Q: What chemical problem does this site on a Burkholderiales Cro/Cl family transcriptional regulator pose for an antibody Fv?

A: It is mostly loops and strands, mixing lysines and acidic residues with small nonpolar patches, so a binder must negotiate both charges and exposed backbone. All structures and binding outcomes here come from computation, not measurement.

Q: Numbering runs sequentially along each chain. The target is: MMIKYIPVIAMSMLSLSAMAVQKDITVVADVDPTLELLQPDGSALPSTLRLSYVPGSGLQKQSVQTKIFSNDASRDLQVRLAVEPQLVSVTNTSAEPIPLSVAYGGKELNVTPITIKASDVFTDASATSTTNMPLEIKPSKASVITTAGSYQGVVSIVLTQAAKAVAPPSK

The starting design is: VH: EVQLQQSGAELVKPGASVKLSCKASGYTFTEGFMYWVKQRPGQGPEWIGEIYPSRGDTKFNEKFKSKATLTVDKSSSTAYIQLSSLTSEDSAVYYCSSDYYDFKTSHYDYYWGQGTTLTVSS VL: DVVMTQTPKFLLVSAGDRVTITCKASQSVNYFLAWYQQKPGQSPKLLIYYASNRATGVPDRFTGSGYGTDFTFTISAVQAEDLAVYFCQQDYSSVYTFGGGTKLEIK

A model of the two together, with the target as the first chain:
Amino acid sequence: MMIKYIPVIAMSMLSLSAMAVQKDITVVADVDPTLELLQPDGSALPSTLRLSYVPGSGLQKQSVQTKIFSNDASRDLQVRLAVEPQLVSVTNTSAEPIPLSVAYGGKELNVTPITIKASDVFTDASATSTTNMPLEIKPSKASVITTAGSYQGVVSIVLTQAAKAVAPPSK
Amino acid sequence: EVQLQQSGAELVKPGASVKLSCKASGYTFTEGFMYWVKQRPGQGPEWIGEIYPSRGDTKFNEKFKSKATLTVDKSSSTAYIQLSSLTSEDSAVYYCSSDYYDFKTSHYDYYWGQGTTLTVSS
Amino acid sequence: DVVMTQTPKFLLVSAGDRVTITCKASQSVNYFLAWYQQKPGQSPKLLIYYASNRATGVPDRFTGSGYGTDFTFTISAVQAEDLAVYFCQQDYSSVYTFGGGTKLEIK
Repeated sequence: MMIKYIPVIAMSMLSLSAMAVQKDITVVADVDPTLELLQPDGSALPSTLRLSYVPGSGLQKQSVQTKIFSNDASRDLQVRLAVEPQLVSVTNTSAEPIPLSVAYGGKELNVTPITIKASDVFTDASATSTTNMPLEIKPSKASVITTAGSYQGVVSIVLTQAAKAVAPPSK
Repeated sequence: EVQLQQSGAELVKPGASVKLSCKASGYTFTEGFMYWVKQRPGQGPEWIGEIYPSRGDTKFNEKFKSKATLTVDKSSSTAYIQLSSLTSEDSAVYYCSSDYYDFKTSHYDYYWGQGTTLTVSS
Repeated sequence: DVVMTQTPKFLLVSAGDRVTITCKASQSVNYFLAWYQQKPGQSPKLLIYYASNRATGVPDRFTGSGYGTDFTFTISAVQAEDLAVYFCQQDYSSVYTFGGGTKLEIK
């Protein structure tokens, strides 16, 4: 009796295991003590984002709305990635990594810092947070995943506050 | 102000190749993707692919992977599409496009070039 | 590829009419759905992104809604300058795809 149901259970488990592709992205932010990277309502970002995979369509992207909370709306912000992000199979070590792209406020990030001008993102000098800035994560290359399995990756964002401008001495 | 200025119309014979250009200004070229779109008369657009100028990474609609080659020249902020083995099916308007996010309004604007008309005539 | 089925293909309306256009995706595209306006001889212009957000400078009469597979675009009171082809586009999947378009004419 147990043998008659094993093929069905094994077939269901094999189908689920063979078709199930889990893609969890951990977002880590290294943020100056004067700054916070939060959702617009002030809650923490989700620590894990999941990219969906659809056979034939590939990996789907994910987005989270954010704001940067700052103690000084006159100071520019710098943002970069600590390392180039990728998804790596944790179930098959021979699978090719899947490189990711990360866009913040519509600007693609990499390991070279970009500057976000205070005048662009703070409405006035009394602002305590930026306007909304979406964080988007997607595969950076056309990818057909040829190796099933669980994939994990880390997006490490470095966010720093620029030093205050020192006015040159008057004549 | 963001501008995408595309090269002029092309009239080519079947079997030839052509290279179309898209010069970007008003934003940092290496901070966003450049997208390419084909539109034949009376039809909806088709996404050809994209290129990330900072690294040269490309992603294609599989339909166009053997037809199109995407490159950039970072020093001139110019993106290129090369179309090979041209047929009458390649006659279309080709657009470049780039995302722009306006921080002050918290809204996306997607900028499009004016388009380049390619005519492949036997 | 995600197939975007757009209806209707053609609308002839009077100024001031309400226009509704629908777009149905063959699989979920979450909220990653945009609406474009393309006037004769022009490049596409973004009207709506993320299903419901108006792009900068887009009048309030243009609205979008929906999630997953079913999306709606509405012009609340059509004006003569709204004569165009309108189309949806998803950018959720790795291959971006467009609807076939809706030609709007004003009588």

How does heavy S106V + light F32E fare?

A: It is predicted to destabilize the complex severely, and no reliable pose emerges. Heavy S106 only grazes the target, whereas light F32 lies against target K61, Q62 and S63. Losing that ring may matter more, though neither substitution is isolated.

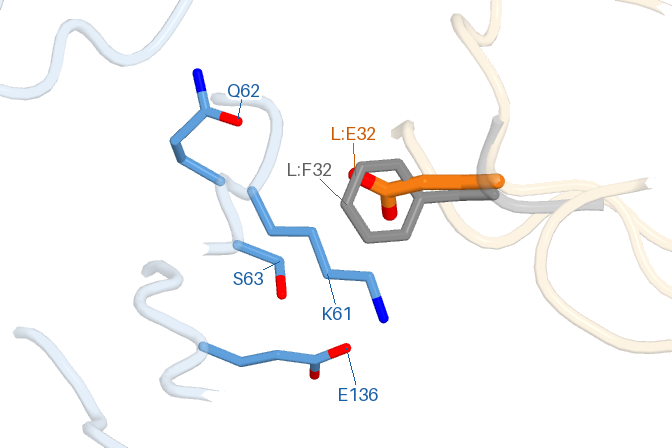
Light F32E, overlaid on the earlier pose near target K61, Q62 and S63, with the old side chain gray, the new orange and the target blue. These views use one predicted model apiece and draw its polar contacts as dashes; the text goes by what most predictions agree on, which may be fewer bonds.

Q: What about heavy Y101N + light Q27D?

A: Predicted binding is sharply reduced, with no dependable pose. Heavy Y101 covers target G105 and P134 and hydrogen-bonds to the N132 backbone; light Q27 contacts target V54 and S57. The shorter replacements may not reach.

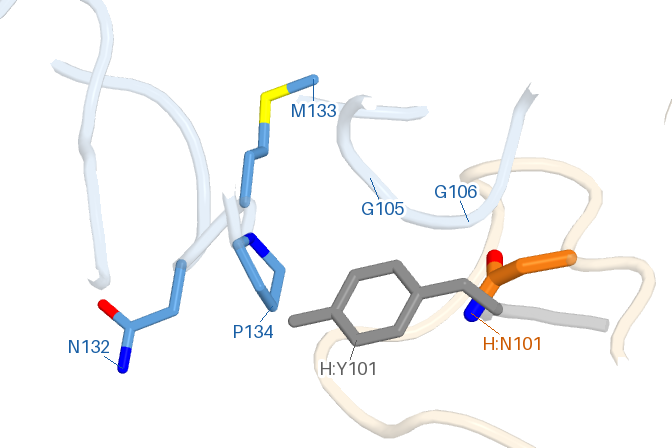
Heavy Y101N beside target G105, N132 and P134.

Q: And light F32L + Y92D?

A: This variant underperforms badly in silico, and its placement is uncertain. It removes two aromatic rings along target Q60 to S63, plausibly weakening their packing.

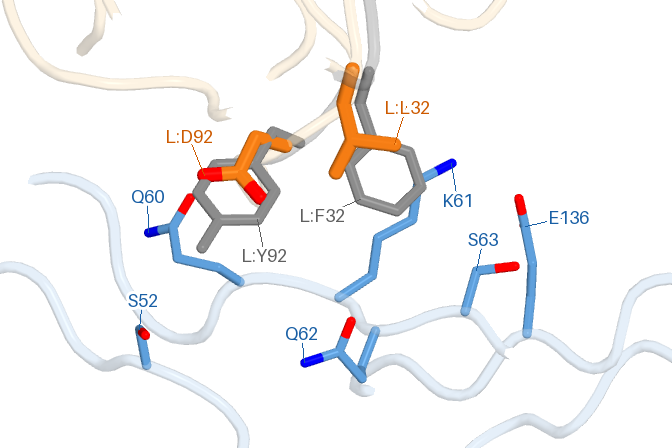
Light F32L + Y92D, overlaid on the earlier pose near target Q60 to S63.

Q: What does heavy Y101V + light Y31D do?

A: It is expected to be a much weaker binder, again without a trustworthy pose. Light Y31 merely brushes target S63, so suspicion falls on losing the heavy Y101 ring.

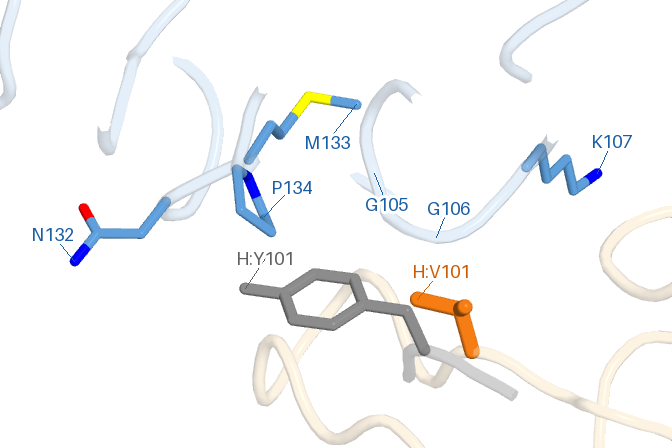
Heavy Y101V beside target G105, N132 and P134.

Q: And light S94D alone?

A: Predicted binding is greatly improved, making this the best design so far. In CDR-L3, serine hydrogen-bonds to the target L59 backbone; aspartate instead bonds to both backbone and side chain of target S143. A carboxylate can accept several hydrogen bonds, which probably suits this loop. Heavy K59 also loses an unfavorable approach to target K138.

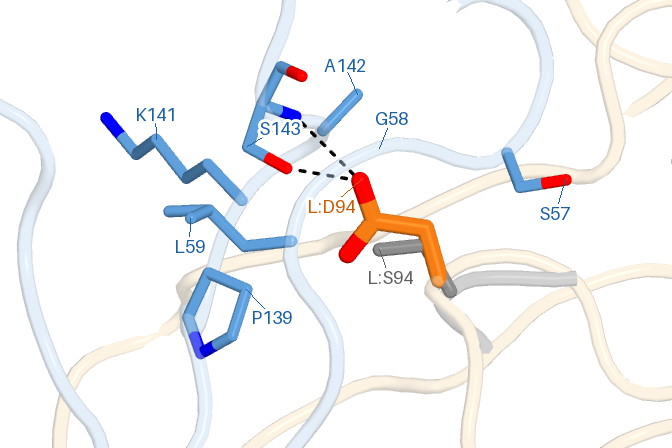
Light S94D beside target L59, A142 and S143.

Q: Building on that, what about heavy Y52S + light Y92A?

A: The pair is predicted to stabilize the complex, and both are carried forward. Heavy S52 trades tyrosine's packing on target S101, E108, K138 and S140 for a hydrogen bond to E108, which heavy R55 now also leans against. Light A92 keeps the backbone hydrogen bond to target K61, which needs no ring. Their separate contributions are unknown.

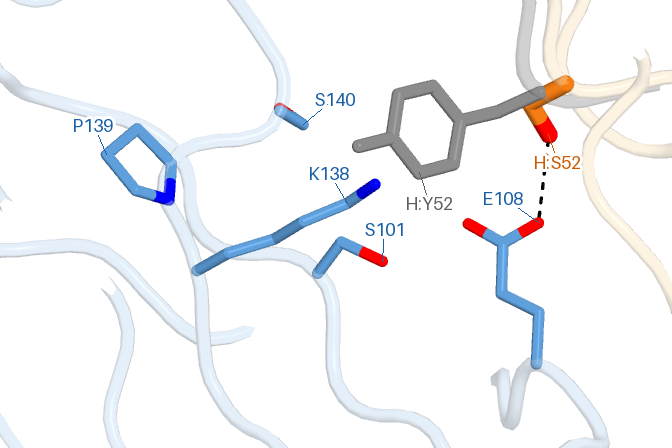
Heavy Y52S beside target S101, E108 and K138.

Q: What happens with light A92R?

A: It is predicted to impair binding, so alanine stays. Arginine makes the same contacts with target Q60 and K61, but light S28 and N30 lose hydrogen bonds to Q60. Despite new contacts elsewhere, the long cationic side chain may disturb its neighbors.

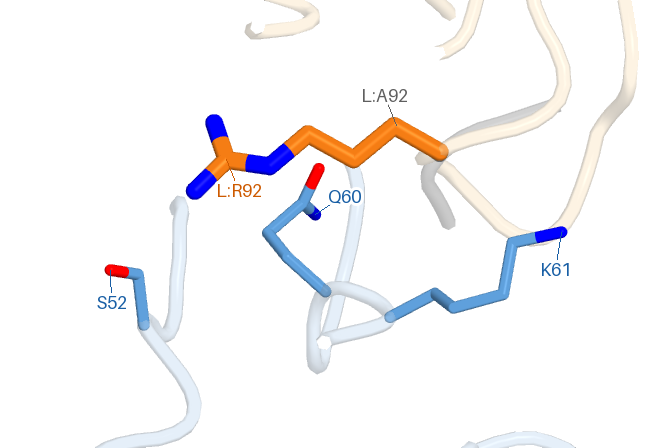
Light A92R beside target Q60 and K61.

Q: And heavy Y101I + Y108W?

A: Predicted binding is heavily reduced. Both new CDR-H3 residues touch target G106 and P134, but isoleucine gives up target N132 and M133, and heavy F103 loses target I116. Nonpolar bulk alone apparently cannot reproduce the tyrosines' fit.

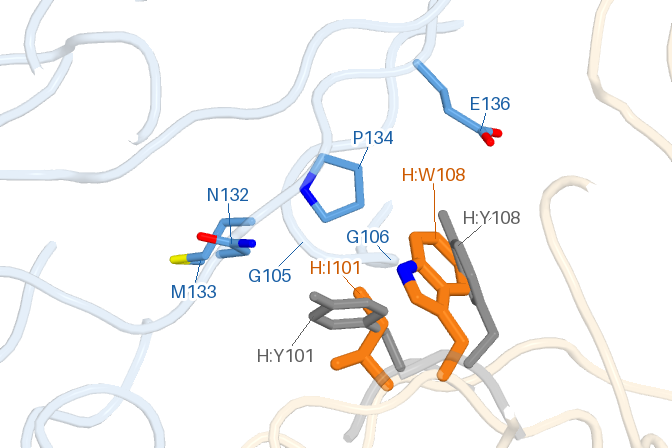
Heavy Y101I + Y108W beside target G106, M133 and P134.

Q: What about heavy S54G?

A: Predicted binding is essentially unchanged, and serine stays. Glycine drops a hydrogen bond to target E108, perhaps dispensable because heavy S52 supplies another.

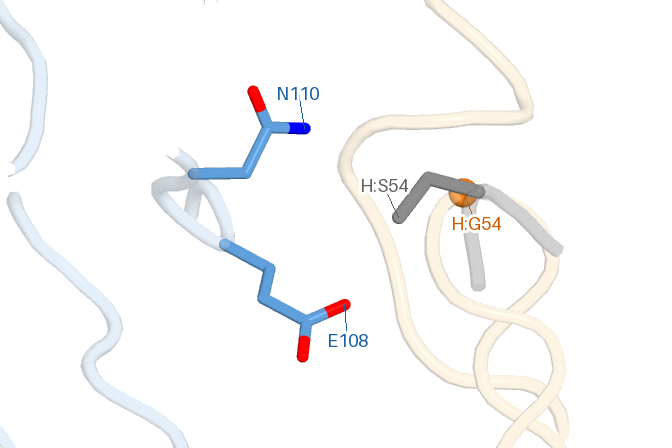
Heavy S54G beside target E108 and N110.

Q: How does heavy Y101F + light D94E compare?

A: It underperforms the best design so far in silico. Phenylalanine keeps most packing but lacks the hydroxyl to bond with the target N132 backbone. Glutamate retains the target S143 bonds, while neighboring light A92 and S93 lose packing, possibly because its extra length shifts the loop.

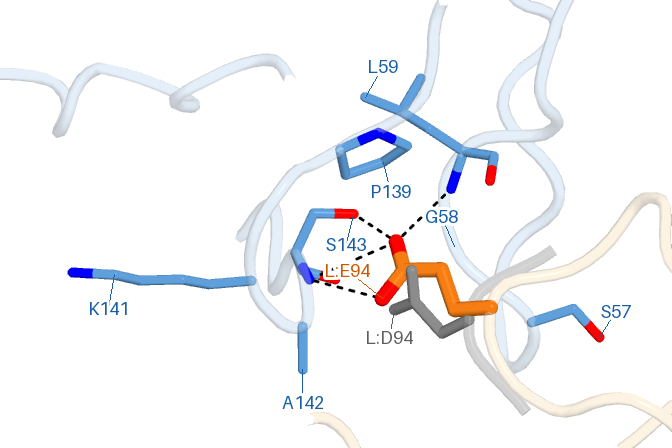
Light D94E beside target L59, P139 and S143.

Q: And heavy S52E + light D94V?

A: A far weaker binder is expected. Heavy E52 replaces a hydrogen bond to target E108 with a clash of negative charges. Light V94 touches target A142 but loses the S143 bonds. Either could be costly.

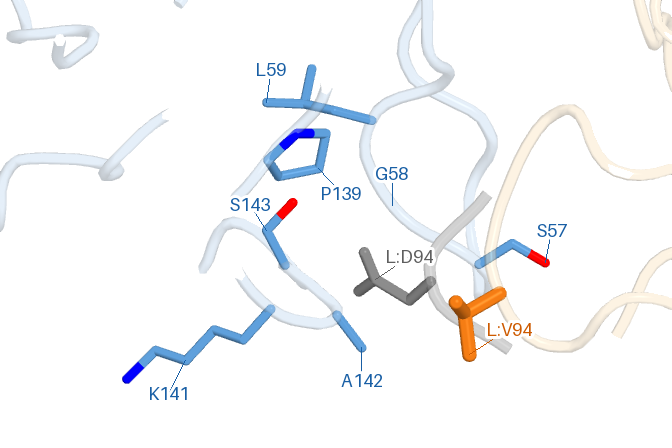
Light D94V beside target A142 and S143.

Q: What about heavy R55K + D57Y?

A: This variant outperforms in silico and becomes the best design so far. In CDR-H2, lysine preserves arginine's salt bridges to target E84 and E108. Aspartate scarcely reaches the target, whereas tyrosine rests on target P99, S140 and K141. That added packing is the likelier cause, though it is not isolated.

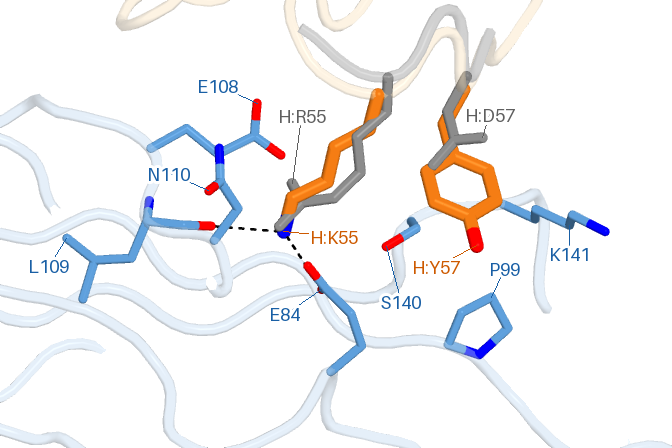
Heavy R55K + D57Y beside target E84, P99, E108 and K141.

Q: And heavy F33L + Y57M?

A: Predicted binding holds about level, so neither is adopted. Methionine covers the same three target residues as tyrosine, suggesting that reach matters more than aromaticity. Leucine keeps target E108 but loses S101 and K138, while light Y96 gains a possibly compensating hydrogen bond to K138.

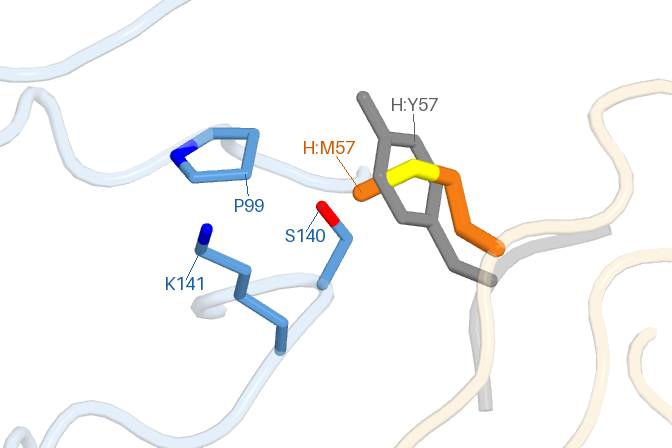
Heavy Y57M beside target P99, S140 and K141.

Q: What does heavy Y101F + F103P do?

A: Predicted binding is about the same, and neither is kept. Heavy F101 again loses the target N132 bond. Proline retains target D120 and a backbone hydrogen bond to T131, but surrenders packing on G105, K107, I116, V121 and M133. The contacts do not explain this tolerance. It does hint that light D94E caused the earlier decline alongside heavy Y101F.

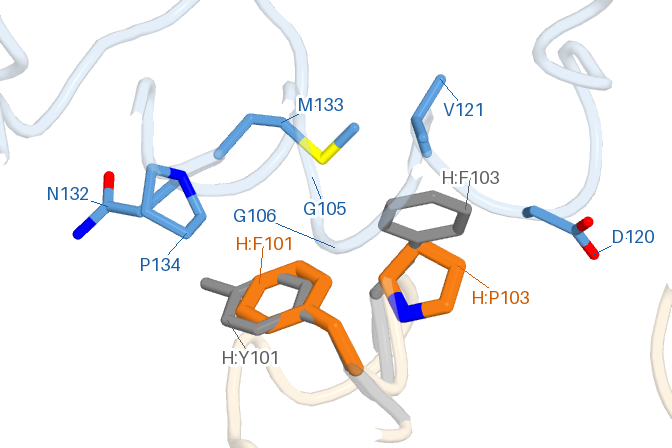
Heavy Y101F + F103P beside target D120, M133 and P134.

Q: And heavy K55D + F103L?

A: The pair is predicted to destabilize the complex drastically, leaving no credible pose. Aspartate would put negative charge where lysine pairs with target E84 and E108. Since heavy position 103 tolerates proline in another variant, charge reversal is the stronger suspect.

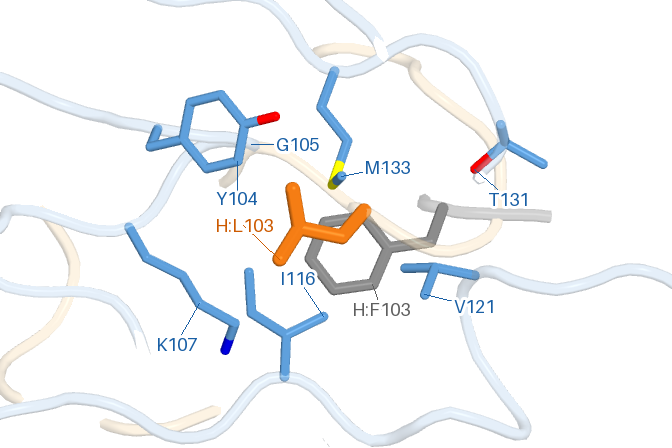
Heavy F103L, overlaid on the earlier pose near target I116, V121 and M133.

Q: Which design is best overall?

A: The one carrying heavy Y52S + R55K + D57Y and light Y92A + S94D. It is expected to be a much stronger binder than the start, with a confidently modelled interface: VH: EVQLQQSGAELVKPGASVKLSCKASGYTFTEGFMYWVKQRPGQGPEWIGEISPSKGYTKFNEKFKSKATLTVDKSSSTAYIQLSSLTSEDSAVYYCSSDYYDFKTSHYDYYWGQGTTLTVSS VL: DVVMTQTPKFLLVSAGDRVTITCKASQSVNYFLAWYQQKPGQSPKLLIYYASNRATGVPDRFTGSGYGTDFTFTISAVQAEDLAVYFCQQDASDVYTFGGGTKLEIK

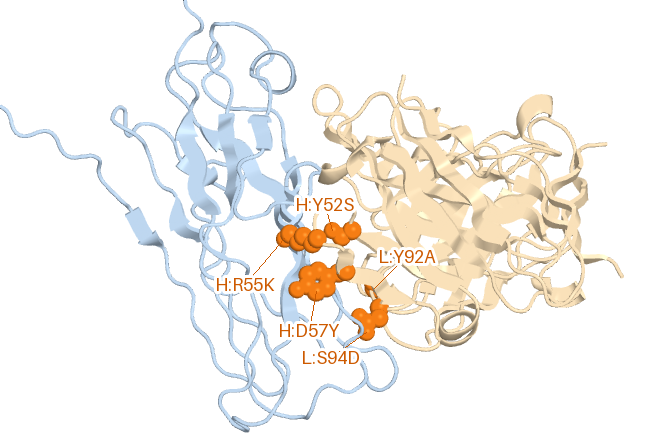
The final complex, target pale blue and binder pale orange, with changed side chains as orange spheres.

Q: What does this target want from a binder?

A: The predictions favor aspartate at light 94, bonding to target S143; this is the only gain isolated to one substitution. Facing target E84 and E108, they favor a cation at heavy 55 and a small hydrogen-bond donor at heavy 52. Heavy 57 suits tyrosine or methionine against target P99, and light 92 suits alanine. Aromatic rings appear worth keeping at heavy 101, over target P134, and light 32, along target K61 to S63, although that evidence comes from paired substitutions.

They disfavor arginine at light 92 and, again judging from pairs, acids at heavy 52 or 55, valine or glutamate at light 94, and nonaromatic replacements for those two rings.